The target is a response regulatory domain-containing protein from unclassified Bacteroidota; the sequence may be just one domain of it.

Target: MAGKYNGNQYPNGMKNRLIFFVDDDKMMLNLMEYTFKCREGFEVKSYFSGEECIENLKLNPDLIVLDYILGDDDSQKMSGLQTLKKINQSGKNISVVILSREKSEALIQEFIKYGAKKYVIKDDYFIDTLVETIDNHFLELNSPR

Starting binder, a 73-residue minibinder: QLTKKEKREEIKRFRRAAKIVKKRNPKYFKGSKIGKKLEKNLKKAEKAVEDEEVFQELMEEGEELLIELLKKQ

Computed backbone of the complex, before any changes:
């Protein structure tokens, strides 16, 4: 991808992009934080639950990376889908990328139906996929074309 | 305080994270003192699920080792 992927660079003068990472797995949050914290143009905030994420939407993140399995299975906690719905109901027009180990096409389409920008499979290589997804997202927003 | 089941699940999650780090830089992870130390640390944590204080110390040490490996990427 190196030759086709020339621009991980943001234009000069752009403010840092605020990314929320939402995952109940501390080590996954650490992986994502360290990956993006050192990259120019990003600010990172991490939340352990959907509830924490919603409480902080007032910070106006430019992108939310949301794990599907928040408080999972039979939990009384807000699920990833419930969190996505509340983000969209906020009216803030925030882009959401879903992370999940689930490969079900029906589930993927359900998240897209409720407004997810992208669905990234949380496999052994997902960090590299996520980097590409996020970089492309912001390159598209900044490009005149 | 975590139950034994919760501690074992935390270790599984940690091993998944370590696998991701390894895939991103396999030559460094496989040949490094840090990678070997991390594997020994995780094996000790699996045996320490009965001892809350020892388990927590091992998981904290494991986290520090994994972060050090991340910095090499």
């Amino acid at each position: 991808m190196a030759g086709k992927y020339n621009g991980n660079q943001y234009p000069n003068g752009m403010k840092n992009r605020l990314i929320f990472f939402v995952d109940d797995d501390k080590m996954m949050l650490n992986l994502m934080e360290y990956t993006f914290k050192c990259r120019e143009g990003f600010e990172v905030k991490s939340y352990f639950s959907g509830e924490e994420c919603i409480e902080n939407l007032k910070l106006n993140p430019d992108l939310i990376v949301l794990d599907y399995i928040l408080g999972d299975d039979d939990s009384q906690k807000m699920s990833g889908l419930q969190t996505l719905k509340k983000i969209n109901q906020s009216g803030k027009n925030i882009s959401v990328v879903i992370l999940s180990r689930e490969k079900s096409e029906a589930l993927i389409q359900e998240f897209i139906k409720y407004g997810a920008k992208k669905y990234v499979i949380k496999d052994d290589y997902f960090i590299d996929t996520l980097v590409e997804t996020i970089d492309n997202h912001f390159l598209e927003l900044n490009s005149p074309r | 305080q975590l139950t034994k089941k919760e501690k074992r699940e935390e270790i599984k999650r940690f091993r998944r994270a370590a696998k991701i780090v390894k895939k991103r830089n396999p030559k460094y992870f496989k040949g490094s003192k840090i990678g070997k130390k991390l594997e020994k640390n995780l094996k000790k944590a699996e045996k320490a699920v009965e001892d809350e204080e020892v388990f927590q110390e091992l998981m904290e040490e494991g986290e520090e080792l994994l972060i050090e490996l991340l910095k090499k990427q």

All structures here are computed models, and the binding outcomes are estimates from predicted interface scores; nobody has measured any of them.

### Design 1: F14V/N41Q/E63F

My guess is that F14V/N41Q/E63F weakens binding, and by a large margin in the prediction, so the starting design stayed the current lead. In that lead, binder F14 on helix 1 packed against target M27. Binder E63, on helix 4, paired with target K26, hydrogen-bonded to N30 and also touched M27. N41 on helix 3 had no steady contact. The new model didn't settle on a pose worth trusting, so its contacts can't be read. Phenylalanine at 63 can't replace a negative charge facing a lysine, which may be part of the problem, but three mutations went in together.

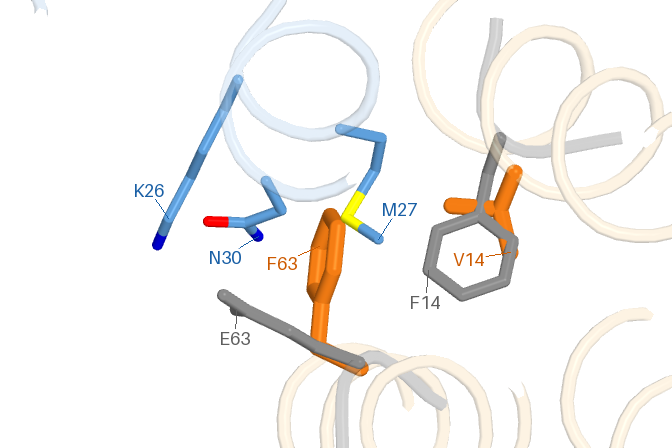
Close-up of F14V and E63F laid onto the earlier design's pose, with old side chains in gray, new ones in orange and target residues K26, M27 and N30 in blue. Throughout, dashed lines are the polar contacts of just the one model drawn; the text follows the consensus of the predictions, so the two can differ.

### Design 2: K19F/I20V/K71R

Curator note — with K19F/I20V/K71R in place, the binder plausibly binds the target worse, a plain predicted loss, and the lead didn't change. On helix 1, K19 had a salt bridge to target D124, while I20 sat against M28, L31, D124 and F126. On helix 4, K71 lay along target Y34. The variant gave no reliable pose, so there are no new contacts to compare. One likely cost is K19F, which gives up a positive charge beside an aspartate, though the trial can't separate it from the other two.

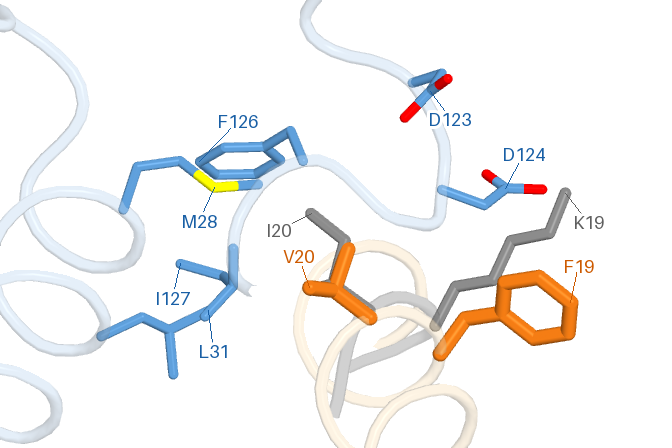
Close-up of K19F and I20V near target residues M28, L31, D123, D124, F126 and I127.

### Design 3: R16G/R24N

Binding with R16G/R24N worsens in the prediction, by a lot, and the starting design was kept again. Both residues are on helix 1. R24 packed on target I127 and formed a salt bridge with D128. R16 looked less useful, since its main neighbour was target R101, another positive charge. Again the model was too uncertain to show what the replacements do. Losing R24's charge next to D128 probably hurt, but glycine is also known to loosen helices, and the two effects can't be told apart here.

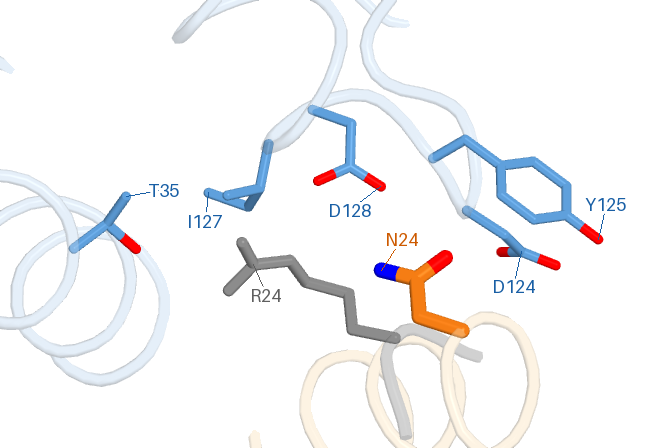
Close-up of R24N laid onto the earlier design's pose, with target residues T35, D124, Y125, I127 and D128.

### Design 4: E9K/K19W/V21L

E9K/K19W/V21L is favorable for binding according to the model, a plain gain, and it became the current lead. All three mutations are on helix 1. E9 had touched nothing steadily; K9 made a salt bridge with target D72. W19 swapped the old salt bridge to D124 for a hydrogen bond to the same residue, while binder R16 picked up a salt bridge there. Position 21 stayed only lightly in contact with target L31. A positive charge at 9 suits an acidic neighbour, so E9K may have helped, but the credit belongs to the set.

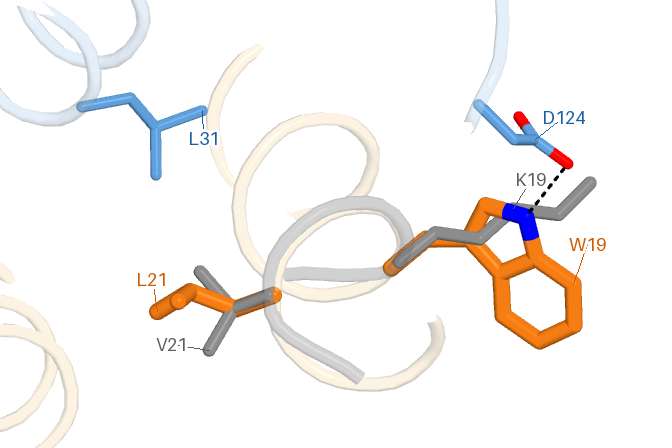
Close-up of K19W and V21L near target residues L31 and D124.

### Design 5: W19R/K71L

My guess is that W19R/K71L strengthens binding; the predicted gain was plain, and this design took over as the current lead. On helix 1, W19 had a hydrogen bond to target D124, and R19 brought back a full salt bridge with it. Binder R16 then moved its salt bridge from D124 to D25, and K23 packed on D124 again. On helix 4, L71 kept the old lysine's place against target Y34. Arginine opposite aspartate and leucine against a tyrosine ring are both sensible matches, though neither was tested alone.

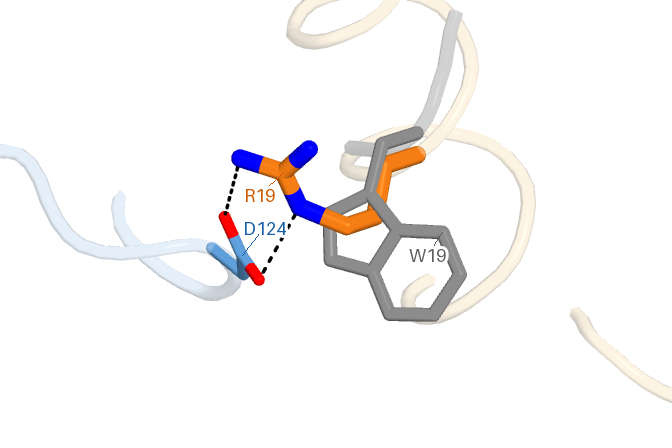
Close-up of W19R beside target residue D124.

### Design 6: R13M

Curator note — with R13M in place, the binder plausibly binds the target worse, and the predicted drop was large, so the lead stood. This was a single change on helix 1. In the lead, R13 formed salt bridges with target D24 and D25, plus a hydrogen bond to the backbone of D24. M13 only packed on D25. Methionine has no charge to offer two neighbouring aspartates, which is the likely reason for the loss.

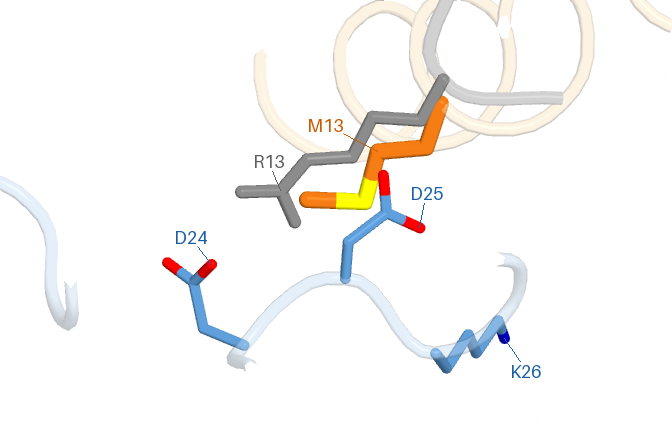
Close-up of R13M near target residues D24, D25 and K26.

### Design 7: K12R/K37E/E63L

Binding with K12R/K37E/E63L worsens, again by a large predicted margin, and the lead was kept. K12 on helix 1 and K37 on helix 3 had no steady contact before or after. E63 on helix 4 was the one with work to do: a salt bridge to target K26, a hydrogen bond to N30, and packing on M27 and N30. L63 kept only the packing on N30. Loss of the charge pair with K26 is the obvious suspect, although this set alone doesn't prove it.

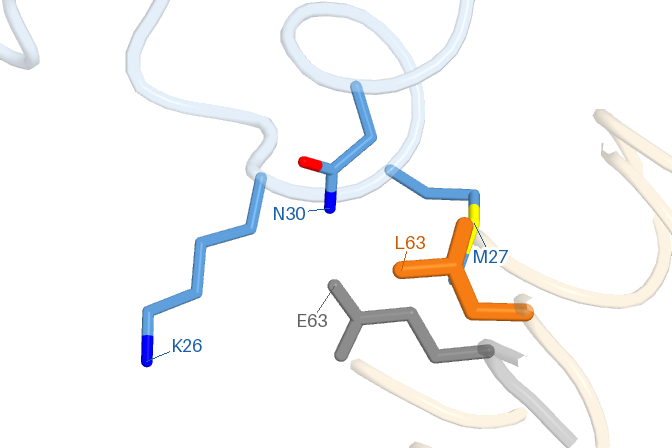
Close-up of E63L near target residues K26, M27 and N30.

### Design 8: Q56E/E57K

Q56E/E57K is neutral for binding as far as the prediction can tell, and the mutations weren't carried forward. Both positions are on helix 4, and neither touched the target before or after. The one listed difference was elsewhere: binder R16 lost its salt bridge with target D25. Swapping charges away from the contact surface would be expected to matter little, which fits.

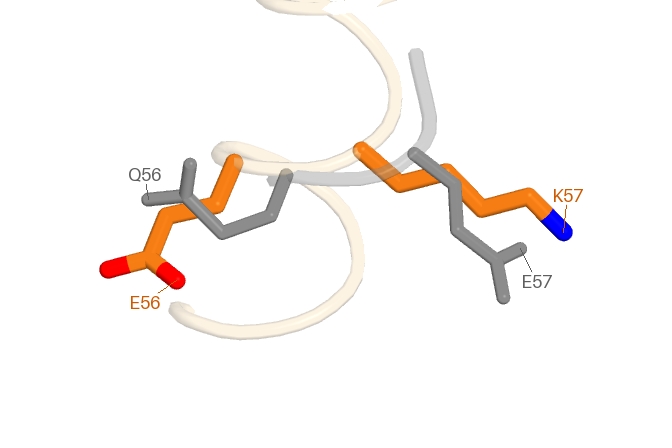
Close-up of Q56E and E57K, with no target residue close enough to be drawn.

### Design 9: K7R

My guess is that K7R strengthens binding: the model showed a plain improvement, and this became the current lead. The reason isn't visible in the contacts. Position 7, on helix 1, had no steady contact as lysine or as arginine, and both carry a positive charge. Farther along the helix, R16 gained a hydrogen bond to the backbone of target K122 and lost its salt bridge with D25, while A17 stopped packing on L31. I wouldn't build a rule on this one.

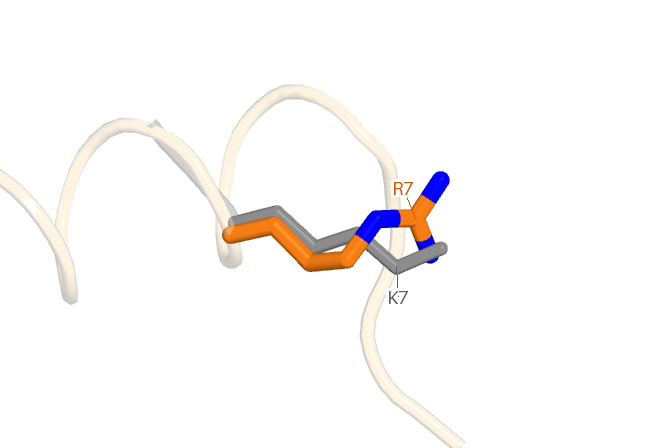
Close-up of K7R, with no target residue close enough to be drawn.

### Design 10: E52N/E63L/L66V

Curator note — with E52N/E63L/L66V in place, the binder plausibly binds the target worse, with a large predicted loss, and the lead was unchanged. All three are on helix 4. E52 made no steady contact. E63 held its salt bridge to target K26 and its hydrogen bond to N30, and L66 packed on M27 and L31. No trustworthy pose came back, so the new contacts are unknown. Leucine can't pair with K26, and valine offers less surface than leucine; either could contribute.

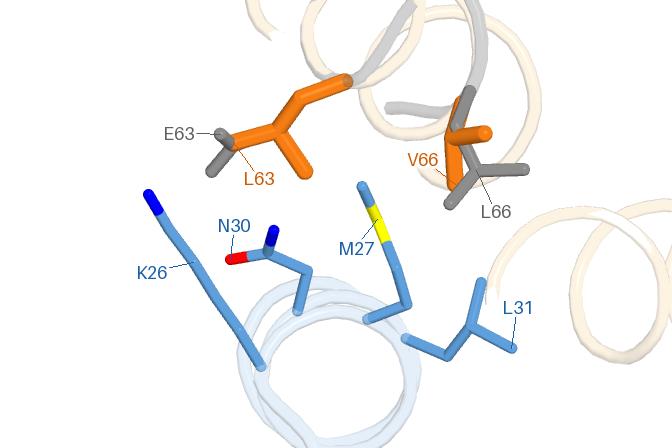
Close-up of E63L and L66V laid onto the earlier design's pose, with target residues K26, M27, N30 and L31.

### Design 11: F14Y/R24N/I67Q

Binding with F14Y/R24N/I67Q worsens sharply in the prediction, so the lead stayed put. On helix 1, Y14 still packed on target M27, but N24 lost R24's salt bridge to D128 and kept only weak contact around it. On helix 4, I67 had packed on N30 and Y34, and Q67 held neither. The likely cost is a lost charge pair plus a polar group where a greasy one had been, in unknown proportions.

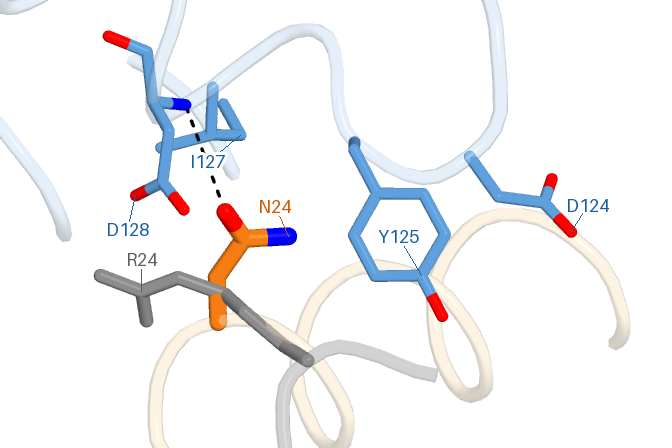
Close-up of R24N near target residues D124, Y125, I127 and D128.

### Design 12: E63L

E63L is unfavorable for binding in the model, by a large margin even on its own, and the lead was kept. Glutamate 63, on helix 4, had its salt bridge to target K26 and its hydrogen bond and packing at N30. The variant's pose was too uncertain to read. With nothing else changed, the loss belongs to this mutation, and the missing negative charge is the simplest explanation.

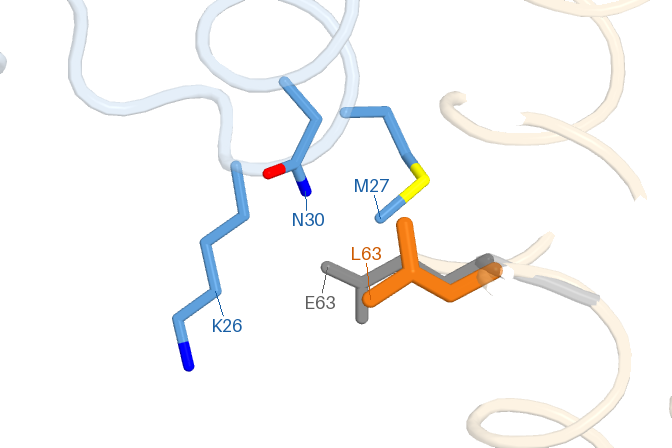
Close-up of E63L near target residues K26, M27 and N30.

### Design 13: R13Q/E63K

My guess is that R13Q/E63K weakens binding, by a large predicted amount, and the lead held. Q13 on helix 1 still packed on target D25 but lost the salt bridges to D24 and D25 and the hydrogen bond to D24's backbone. K63 on helix 4 packed on M27 and N30, without the salt bridge to K26 or the hydrogen bond to N30. Glutamine is polar but uncharged, and K63 puts a positive charge near another one, so both changes probably cost something.

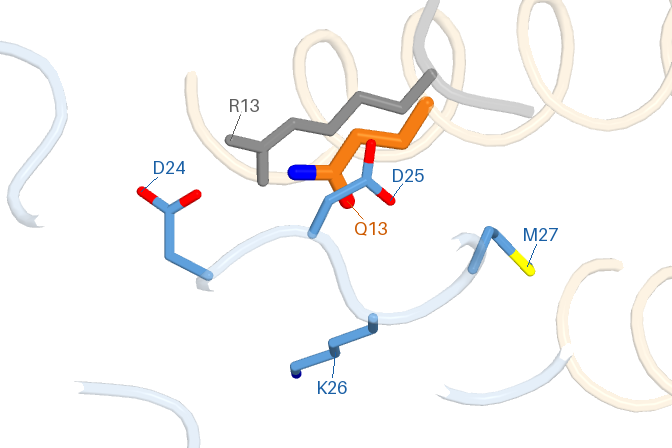
Close-up of R13Q near target residues D24, D25, K26 and M27.

### Design 14: F14V

Curator note — with F14V in place, the binder plausibly binds the target worse; this single mutation brought a large predicted loss, and the lead remained. V14, on helix 1, still packed on target M27. Around it, though, R13 lost its hydrogen bond to the backbone of D24, E63 no longer packed on N30, and L66 came off L31. Valine is smaller than phenylalanine and has no ring, so it probably fills this spot less well.

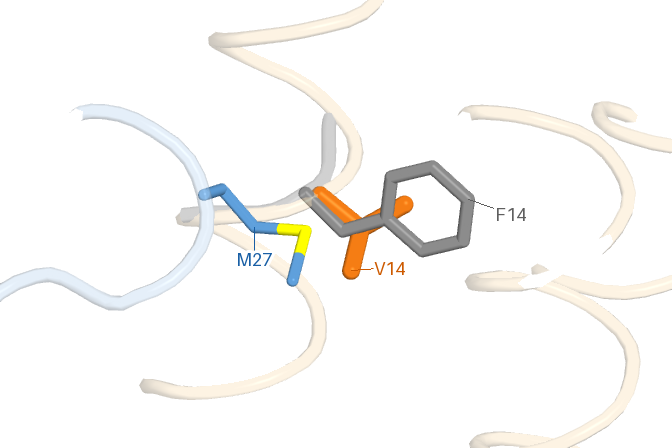
Close-up of F14V against target residue M27.

### Design 15: K43E/E63N/L66V

Binding with K43E/E63N/L66V worsens, with another large predicted drop, and the lead was kept. K43 on helix 3 touched nothing steadily either way. On helix 4, N63 kept the hydrogen bond to target N30 but not the salt bridge to K26, and V66 still packed on M27 but not L31. That suggests the hydrogen bond at 63 isn't enough without the charge, though L66V clouds the reading.

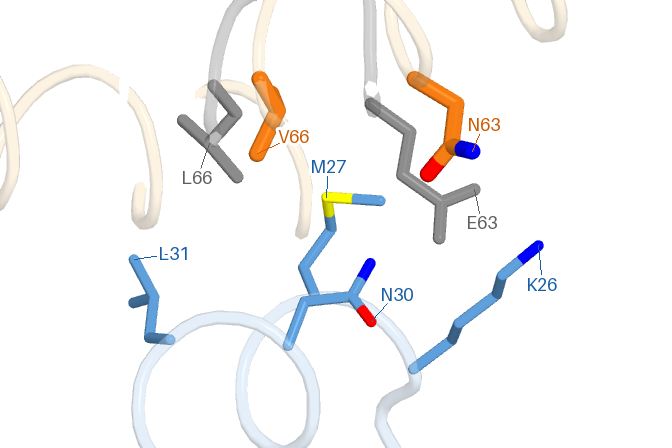
Close-up of E63N and L66V near target residues K26, M27, N30 and L31.

### Design 16: K5W/R16D/R24M

K5W/R16D/R24M is unfavorable for binding, a plain predicted loss, and the current lead survived. All three are on helix 1. W5, like K5, made no steady contact. D16 formed a salt bridge with target R101, where R16 had been an awkward like-charged neighbour, but R16's hydrogen bond to the backbone of K122 was gone. M24 still packed on I127 without the salt bridge to D128. That lost pairing may outweigh the new one at R101, but the trial can't settle it.

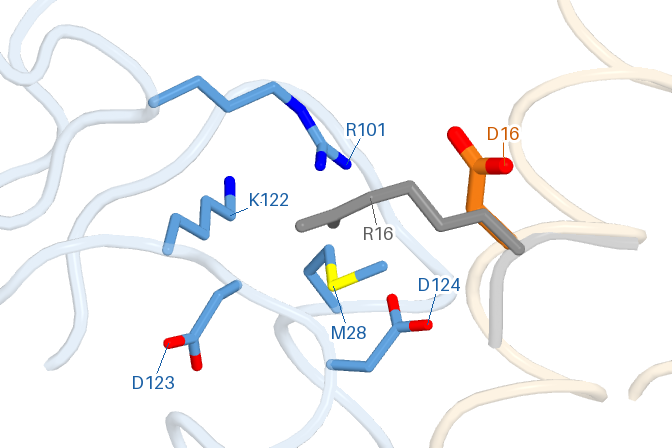
Close-up of R16D near target residues M28, R101, K122, D123 and D124.

The best design overall is therefore the one that arrived with K7R. It also carries E9K, K19R (by way of tryptophan), V21L and K71L, and its predicted binding is far better than the starting design's.

Final binder: QLTKKERRKEIKRFRRAARILKKRNPKYFKGSKIGKKLEKNLKKAEKAVEDEEVFQELMEEGEELLIELLLKQ

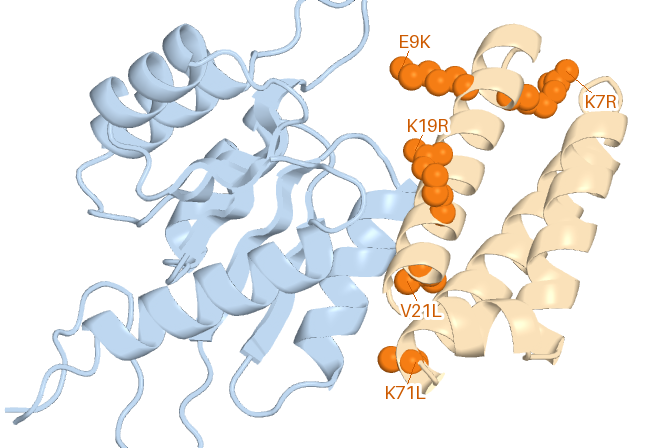
The whole final complex, with the target in pale blue, the binder in pale orange and the side chains that differ from the start as orange spheres.

### What this target wants from a binder

The predictions favor a positively charged helix 1 against the target's aspartates. Keep arginine at 13 for D24 and D25; methionine alone cost a lot. Arginine at 19 suits D124, and arginine at 24 suits D128, though replacements at both were only tested in company. R16 is less clear, because it also sits near R101.

Helix 4 needs a glutamate at 63 for K26. Leucine failed there by itself, and phenylalanine, lysine and asparagine all sat in designs that lost heavily.

Between the charges, keep grease of the right size: phenylalanine at 14, where valine alone did badly, and, with less certainty, isoleucine at 20 and 67 and leucine at 66 and 71, around M27, L31 and Y34.

Avoid trading a paired charge for a neutral side chain, or trimming the residues that pack. Positions without contacts are harder to call: Q56E/E57K did nothing much, while K7R helped for reasons the contacts don't show.